# What Makes a Minibinder Suit a 2'-5' RNA Ligase Superfamily Protein?

## How does the starting design sit on its target?

The target is a 2'-5' RNA ligase superfamily protein from Actinopolymorpha cephalotaxi, possibly a single domain of it. The binder is a 72-residue minibinder.

Target sequence: MSALTAAIEGALSGVTVLAAPAEGEELFGPHKDIPVSVLAPTPGLLALHSRLLGVLTEAGACFEKAEYVGSGYRPHVTITPQRRLQRGEVVVVGSVSLVDLEPGEDTHQRGVLATIPLDRA

Starting binder sequence: MEEEYFVFIYDENGELKVKLVPESELEELLKKYPNSIVFDEDKEGGGPYFKFTLKTEDGKIRRFLLVFLFEN

Modelled complex:
């Protein structure tokens, strides 16, 4: 796990905090039932996505929902009562977290393995 | 599992934590942690995270997220 974390940190080296405006709302999911705020696919967000995709692929990752990575990537924020963006409202990506969904033998426990801040965060 | 489950990422006393919660619990948790990040574990792809598996050195296949954190 430390090798994966180091590779992610290396890929994020020199990447500054990224901003993207909200472009509207859509319903996502296979049943069109997940309300999301869609973000502009800015060059910075797309580049970050591509760099991390490369790192994870080289580490041997097998992706769930592979149709939504790479060219299928659609940046968005899930709408909650506390987070519903207006069109044109800017959100900022300030860090990236690696989360272990099955740490050890306790499958009910989730663990944040690392949170890597982007520069100027 | 008959109920949909969500990944719920929240800050507790300066420590970032992650829970897998059923849809029925989301409203209360969002009231308690209004700045949390929420996404449907099975239905959302690509947007806020990569969801992937890796084979670790002990030979086990483990599941991970690599998630983008938004600032308010």
């Amino acid at each position: 796990m430390s090798a994966l974390t180091a590779a992610i940190e290396g890929a994020l080296s020199g990447v500054t905090v990224l901003a993207a405006p909200a472009e509207g709302e859509e319903l996502f999911g296979p049943h069109k039932d997940i309300p999301v705020s869609v973000l502009a696919p800015t060059p910075g967000l797309l580049a970050l996505h591509s760099r991390l995709l490369g790192v994870l692929t080289e580490a041997g990752a097998c992706f769930e929902k592979a149709e939504y990575v790479g060219s299928g990537y659609r940046p968005h924020v899930t709408i909650t009562p506390q987070r519903r963006l207006q069109r044109g409202e800017v959100v900022v990506v300030g860090s990236v977290s690696l989360v272990d969904l099955e740490p050890g033998e306790d499958t009910h426990q989730r663990g944040v393995l690392a949170t890597i801040p982007l520069d100027r965060a | 599992m008959e109920e949909e489950y969500f990944v719920f990422i929240y800050d507790e006393n300066g420590e970032l934590k992650v829970k897998l919660v059923p849809e029925s619990e989301l409203e209360e948790l969002l009231k308690k942690y209004p700045n949390s990040i929420v996404f449907d574990e099975d239905k959302e792809g690509g947007g806020p995270y990569f969801k992937f598996t890796l084979k670790t050195e002990d030979g086990k296949i483990r599941r991970f997220l690599l998630v983008f954190l938004f600032e308010n």

Nothing here comes from the lab: a structure prediction model supplies the poses, and its scoring of the interface decides how each mutation is judged.

In the modelled pose, the binder's strand 5 runs beside a target strand, with backbone hydrogen bonds from binder L65, V67, L69 and E71 to target residues between V92 and V99. Binder F64, L66, F68 and F70 point into nonpolar target surface. On strand 4, binder F50, F52 and L54 cover a greasy patch that includes target L56, A61 and F63. Charged and polar contacts surround this core: binder K43 with target D33, E44 with H76 and T78, K51 with E64, R62 with D100, and R63 with E64 and E102.

Each mutant below is compared with the baseline, the best design so far. A mutant becomes the new baseline only if its predicted binding is stronger.

## L65I

What happens when L65, in the binder's strand 5, becomes isoleucine?

Result: With L65I, predicted binding is about the same, so the baseline stays. L65 bonds through its backbone to target V99 and lies against target L101, and I65 does both. The two side chains are similar in size and equally nonpolar, which probably explains the small effect.

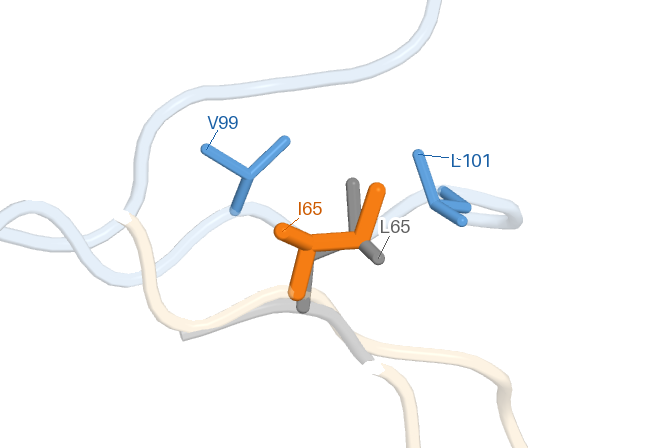
L65I, with the old side chain in gray, the new one in orange and target residues V99 and L101 in blue. The close-ups each come from a single predicted structure, whose polar contacts are dashed; some don't hold up in repeat predictions, and the text doesn't count them.

## F68M and L69I

What if two neighbors in strand 5 change together, F68 to methionine and L69 to isoleucine?

Result: For F68M with L69I, predicted binding is stronger, and both mutations enter the baseline. F68 touches target L48, L52, V93 and V96; M68 keeps L48 and V93 and adds Y73. I69 keeps L69's contacts with G94, S95 and S97. The contacts don't explain the gain, and the pair can't be split to credit either mutation.

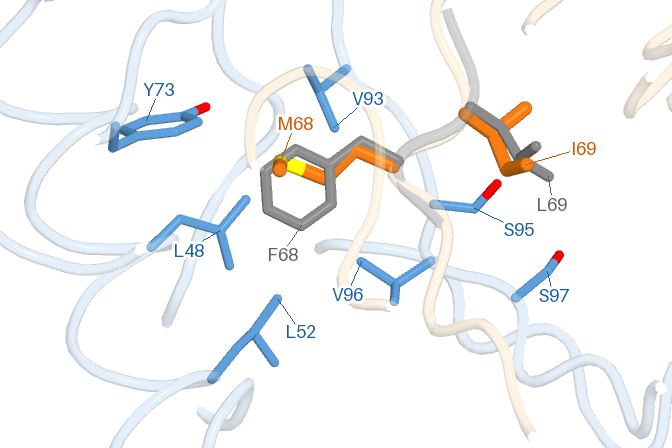
F68M and L69I, with target residues L48, L52, Y73, V93, S95, V96 and S97.

## F52D

Can F52, in strand 4, be replaced by a charged aspartate?

Result: F52D leaves predicted binding roughly level, and the baseline stands. F52 lies against target L4, L56, A61 and F63, while D52 keeps only A61 and F63. Binder F64 now reaches L4 and L56, which may offset some of the lost nonpolar contact, though it gives up D100 and L113.

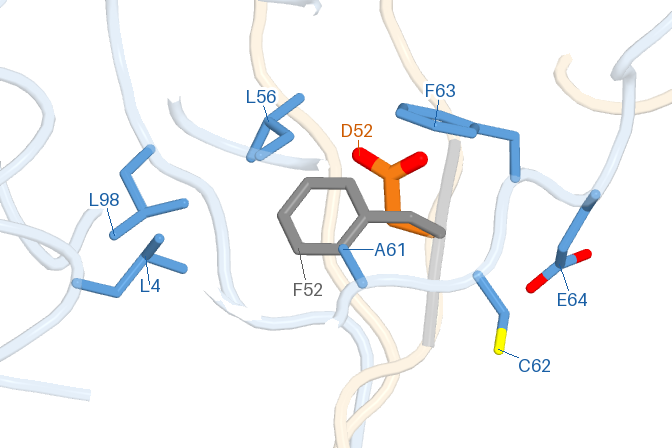
F52D, with target residues L4, L56, A61, C62, F63, E64 and L98.

## R63E

What does reversing the charge at R63, in strand 5, do?

Result: Predicted binding hardly moves with R63E, and the baseline is kept. R63 forms salt bridges with target E64 and E102; E63 loses both and sits near E64 with the same negative charge. Its backbone bond to target L101 survives, and that may count for more here than the side chain's charge.

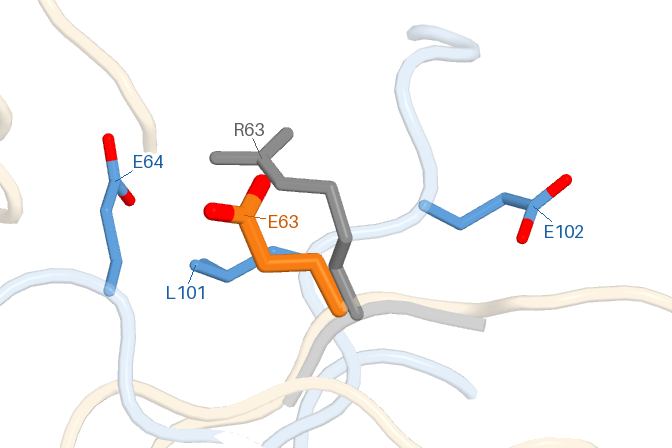
R63E, with target residues E64, L101 and E102.

## G47Y

Does a large aromatic side chain help at G47, in the loop before strand 4?

Result: The G47Y mutant shows no real change in predicted binding, so the baseline holds. G47 only grazes target Y73, R74, P75 and H76. Y47 rests against H76 and forms a backbone hydrogen bond to it, yet this added contact brings no predicted gain.

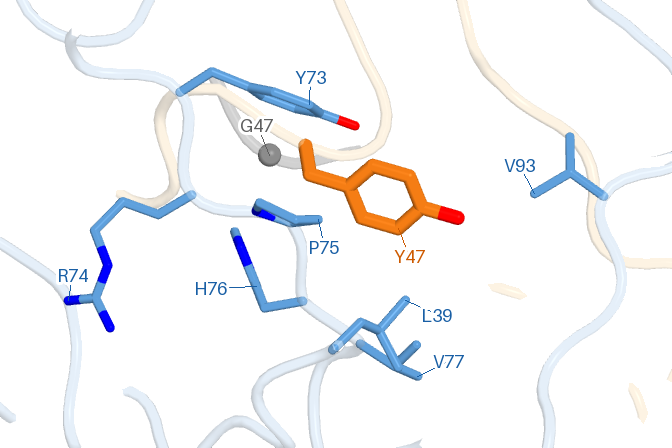
G47Y, with target residues L39, Y73, R74, P75, H76, V77 and V93.

## R63Y

What if R63 becomes a neutral, aromatic tyrosine?

Result: R63Y is about even with the baseline in predicted binding and is not carried forward. The salt bridges to target E64 and E102 disappear, while the backbone bond to L101 and the contact with its side chain remain. As with R63E, the salt bridges seem dispensable in the prediction.

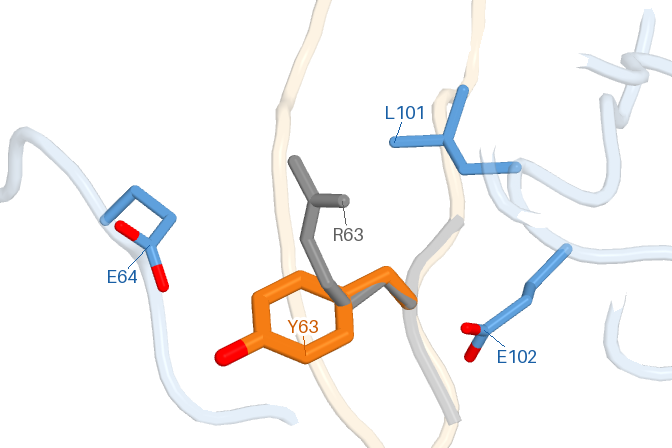
R63Y, with target residues E64, L101 and E102.

## L54R and F70L

What if L54, in strand 4, becomes arginine while F70, in strand 5, becomes leucine?

Result: L54R with F70L gives nearly unchanged predicted binding, and the baseline remains. R54 keeps target L4 and A59, loses G60 and A61, and its side chain hydrogen-bonds to the backbone of A59. L70 keeps V77 but loses L39, V91 and V93. The new hydrogen bond may offset some of that loss, but the two effects can't be separated.

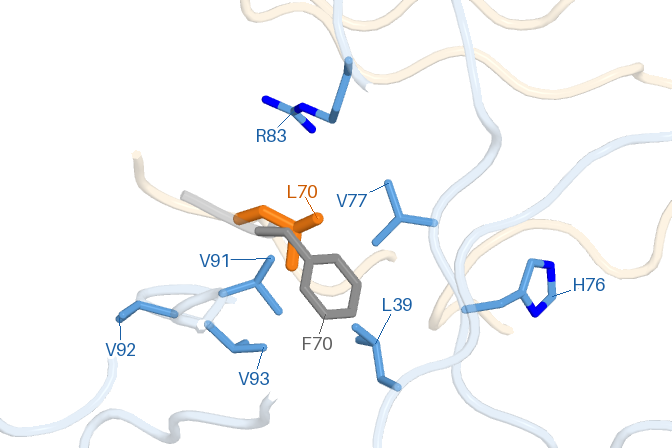
F70L, with target residues L39, H76, V77, R83, V91, V92 and V93.

## E71F

Would phenylalanine do better than glutamate at E71, near the end of strand 5?

Result: For E71F, predicted binding is much as before, and the baseline stays. E71 pairs with target V92 through its backbone, and F71 keeps that bond. The aromatic side chain finds no new target contact of its own, which likely explains the flat result.

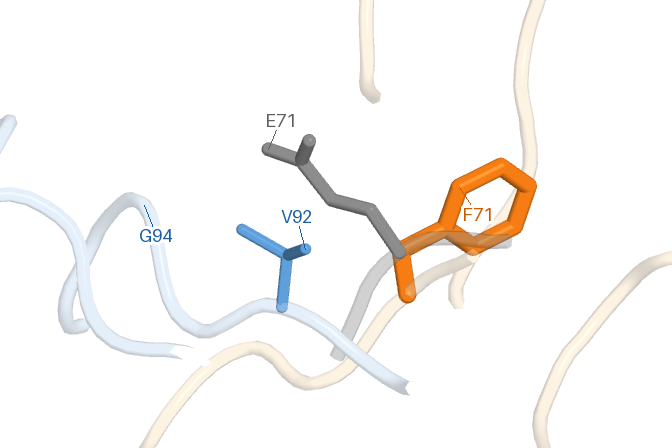
E71F, with target residues V92 and G94.

## K51T and F64I

What happens when K51, in strand 4, becomes threonine and F64, in strand 5, becomes isoleucine?

Result: K51T with F64I leaves predicted binding about where it was, and the baseline is unchanged. T51 loses the salt bridge with target E64 and the contact with L101 but keeps its backbone bond to E64. I64 still meets M1 and L98 but not D100 or L113. Because the mutations come together, opposing effects could be hidden.

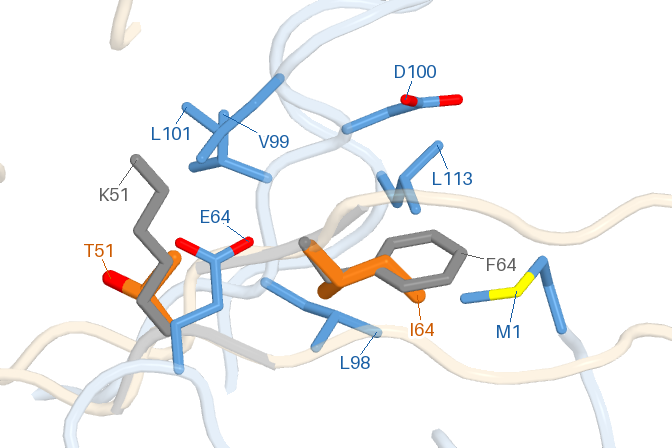
K51T and F64I, with target residues M1, E64, L98, V99, D100, L101 and L113.

## G47N

Does a small polar side chain suit G47?

Result: G47N produces no meaningful shift in predicted binding, so the baseline stands. N47 lies against target H76, where glycine makes only light contact. As with G47Y, touching H76 more firmly doesn't register as a benefit.

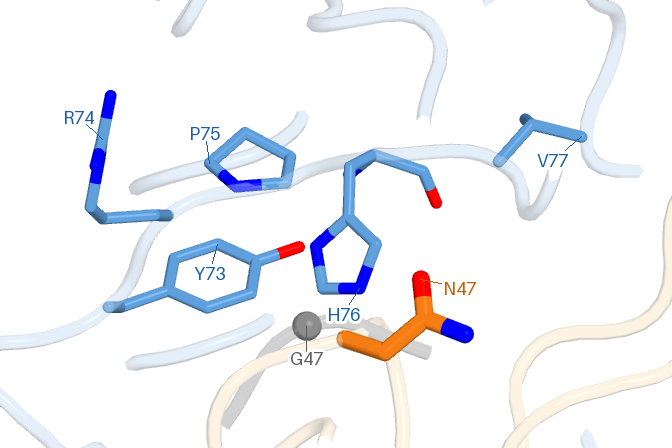
G47N, with target residues Y73, R74, P75, H76 and V77.

## K51L

What if K51 trades its charge for a nonpolar leucine?

Result: With K51L, predicted binding is stronger, and L51 joins the baseline. The salt bridge with target E64 and the contact with L101 are lost, while the backbone bond to E64 and some side-chain contact with it remain. The salt bridge evidently isn't essential in the model, but the contacts don't show why leucine is better.

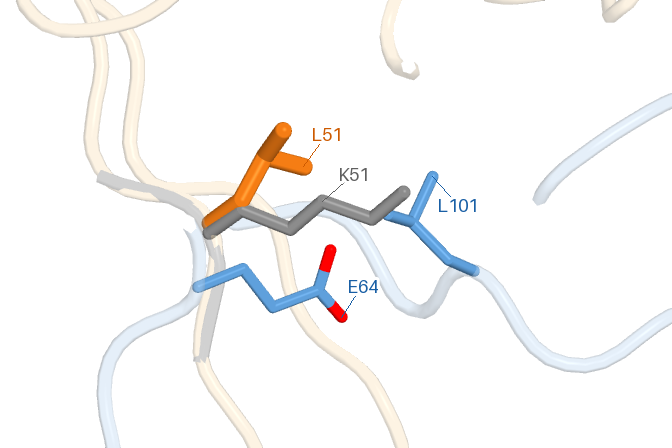
K51L, with target residues E64 and L101.

## E44D

Can E44, in the loop after strand 3, be shortened to aspartate?

Result: The E44D mutant has weaker predicted binding, and the baseline stays. E44 hydrogen-bonds to target H76 and T78 and rests against I34. D44 keeps the hydrogen bonds but loses I34, perhaps because its side chain is shorter. Binder V18 also loses its backbone bond to target R110.

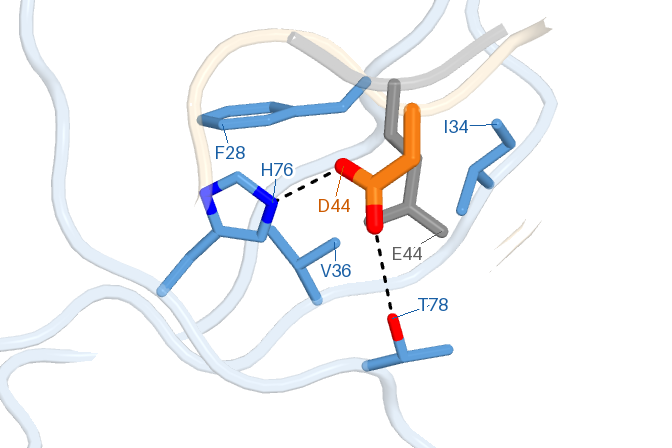
E44D, with target residues F28, I34, V36, H76 and T78.

## F50T and L51F

What if F50 becomes threonine and its strand 4 neighbor L51 becomes phenylalanine?

Result: Predicted binding is weaker for F50T with L51F, and the baseline is kept. F50 touches target H49, L52, L53, L56, F63 and V69; T50 keeps only F63. F51 retains E64 and adds L101. Losing so much nonpolar contact at position 50 is a plausible cause, but F51's share is unknown.

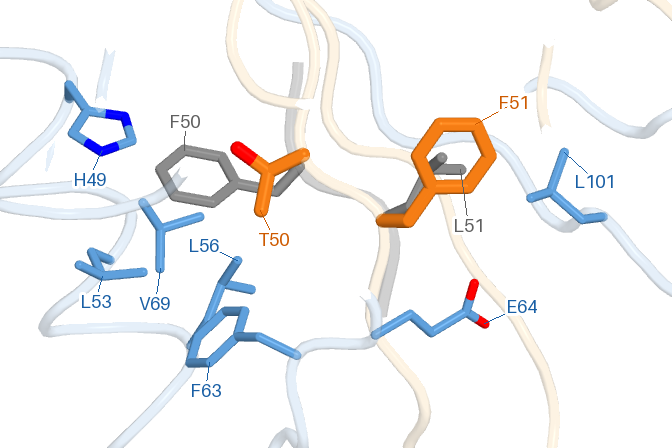
F50T and L51F, with target residues H49, L53, L56, F63, E64, V69 and L101.

## T53V

Is T53, in strand 4, better as nonpolar valine?

Result: T53V makes predicted binding weaker, so the baseline holds. V53 keeps the backbone bond to target C62 and adds side-chain contact with it. Nothing at this position accounts for the drop; elsewhere, binder K19 loses target Q109 and R63 loses a backbone bond to E102.

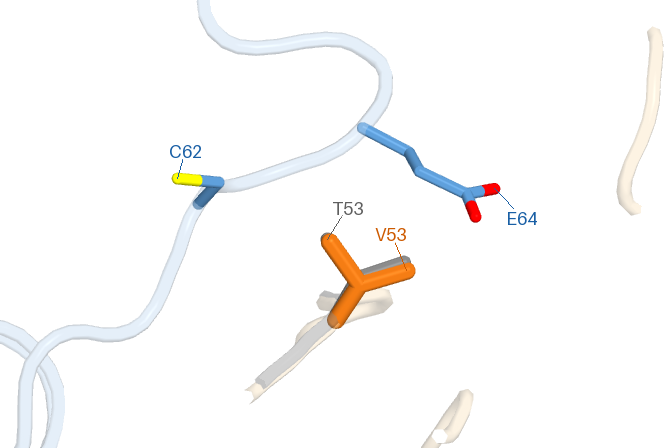
T53V, with target residues C62 and E64.

## E44N

Does neutral asparagine work in place of E44?

Result: E44N lowers predicted binding, and the baseline stays. The hydrogen bonds to target H76 and T78 and the contact with I34 all go, leaving N44 with only slight contact with E64 and K65. Losing the negative charge may contribute, as asparagine is otherwise close to aspartate in size.

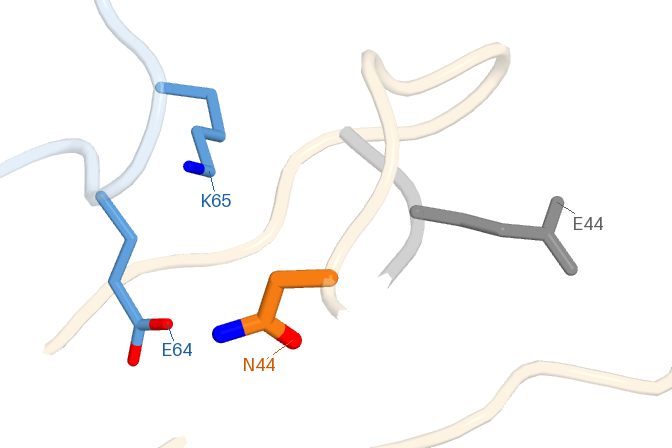
E44N, with the old binder laid onto the new pose and target residues E64 and K65.

## K43L

What if K43, beside E44 in the same loop, becomes leucine?

Result: Predicted binding is weaker with K43L, and the baseline remains. K43 forms a salt bridge with target D33 and touches P30 and I34; L43 keeps only I34. A nonpolar side chain can't pair with D33's negative charge, which probably matters here.

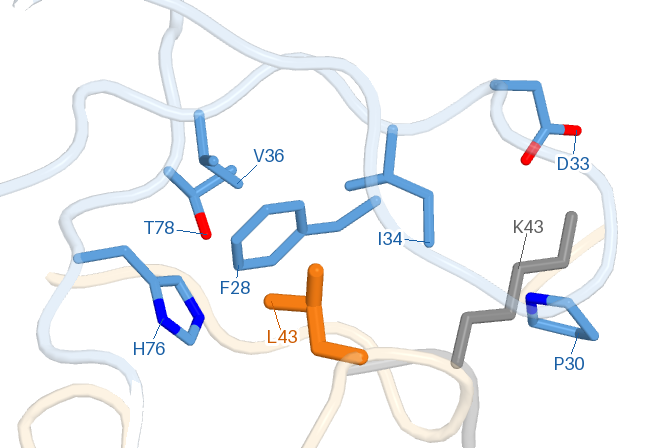
K43L, with target residues F28, P30, D33, I34, V36, H76 and T78.

## K19N and F50L

What if K19, in strand 2, becomes asparagine while F50 becomes leucine?

Result: K19N with F50L gives weaker predicted binding, so the baseline stands. N19 has only faint contact with target H108 and Q109. L50 keeps most of F50's contacts but loses L53. Either change could be responsible.

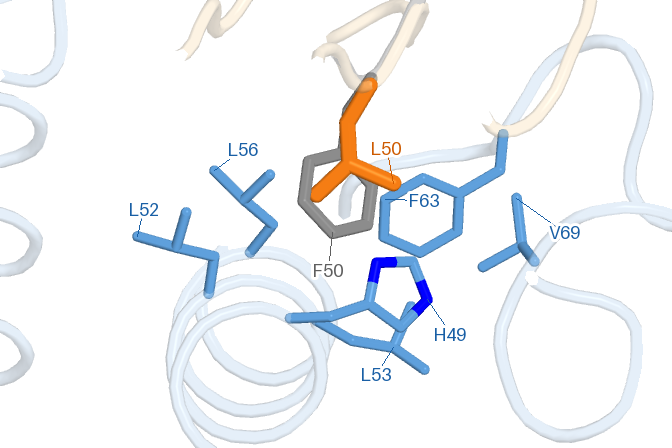
F50L, with target residues H49, L52, L53, L56, F63 and V69.

## P48L

Can leucine do more than proline at P48, in the loop leading into strand 4?

Result: For P48L, predicted binding is stronger, and L48 enters the baseline. P48 has only light contact with target H76, whereas L48 lies against L39 and L45. This added nonpolar contact is a likely reason. Binder N35 and S36 also gain backbone bonds to target R83.

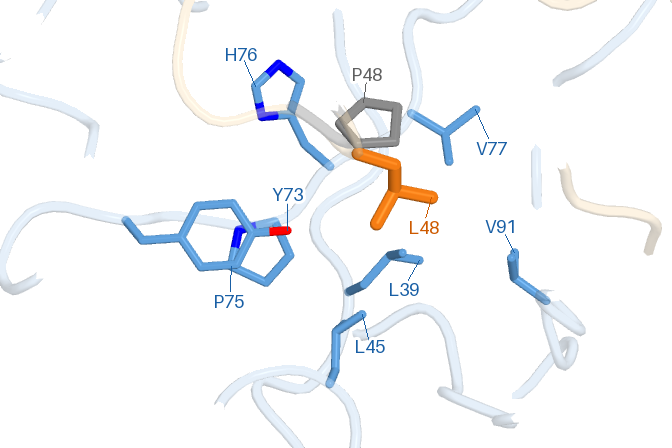
P48L, with target residues L39, L45, Y73, P75, H76, V77 and V91.

## V7F and E44D

What if V7, in strand 1, becomes phenylalanine while E44 again becomes aspartate?

Result: V7F with E44D brings weaker predicted binding, and the baseline is kept. F7 gains target L101, where V7 has no lasting contact. D44 keeps its hydrogen bonds to H76 and T78 but loses side-chain contact with I34 and T78. That loss echoes E44D alone, though V7F may also contribute.

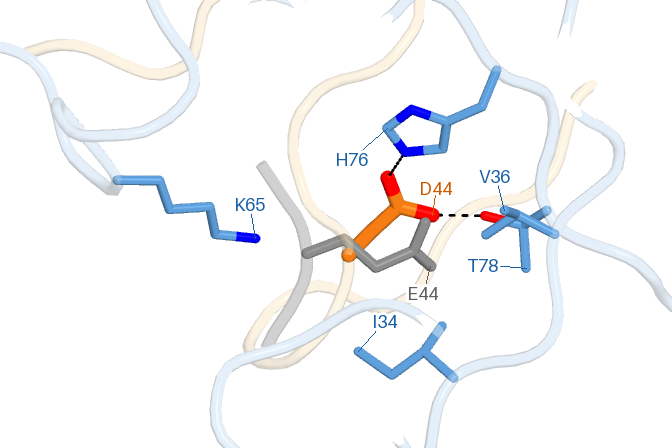
E44D, with target residues I34, V36, K65, H76 and T78.

## Which design comes out ahead?

The best design is the baseline after P48L. It differs from the start by P48L, K51L, F68M and L69I, and its predicted binding is far stronger.

Final binder sequence: MEEEYFVFIYDENGELKVKLVPESELEELLKKYPNSIVFDEDKEGGGLYFLFTLKTEDGKIRRFLLVMIFEN

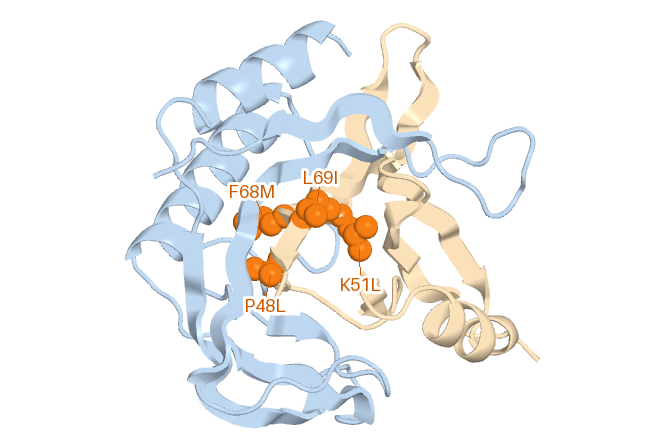
The whole final complex, with the target in pale blue, the binder in pale orange and the side chains that differ from the start as orange spheres.

## What does this target want from a binder?

The predictions favor a strand that pairs with target residues V92 to V99, with nonpolar side chains on its inward face. Methionine at 68 and isoleucine at 69 are favored as a pair. Strand 4 should keep its backbone bonds to target C62 and E64. Leucine is favored at 51, and T53 is better left alone.

At position 50, a large aromatic side chain looks valuable against target L52, L56 and F63, though both replacements came with a second mutation. At 48, leucine's reach to target L39 and L45 is favored over proline.

In the loop after strand 3, E44 looks hard to replace: it combines hydrogen bonds to target H76 and T78 with contact to I34. Lysine is favored over leucine at 43, near target D33, although their salt bridge is absent from the final pose.

Positions 47, 63 and 65 tolerate the changes tried, as does 52, even with a charge. What the predictions advise against is shortening or neutralizing E44, removing K43's charge, or assuming that every added contact or salt bridge strengthens binding.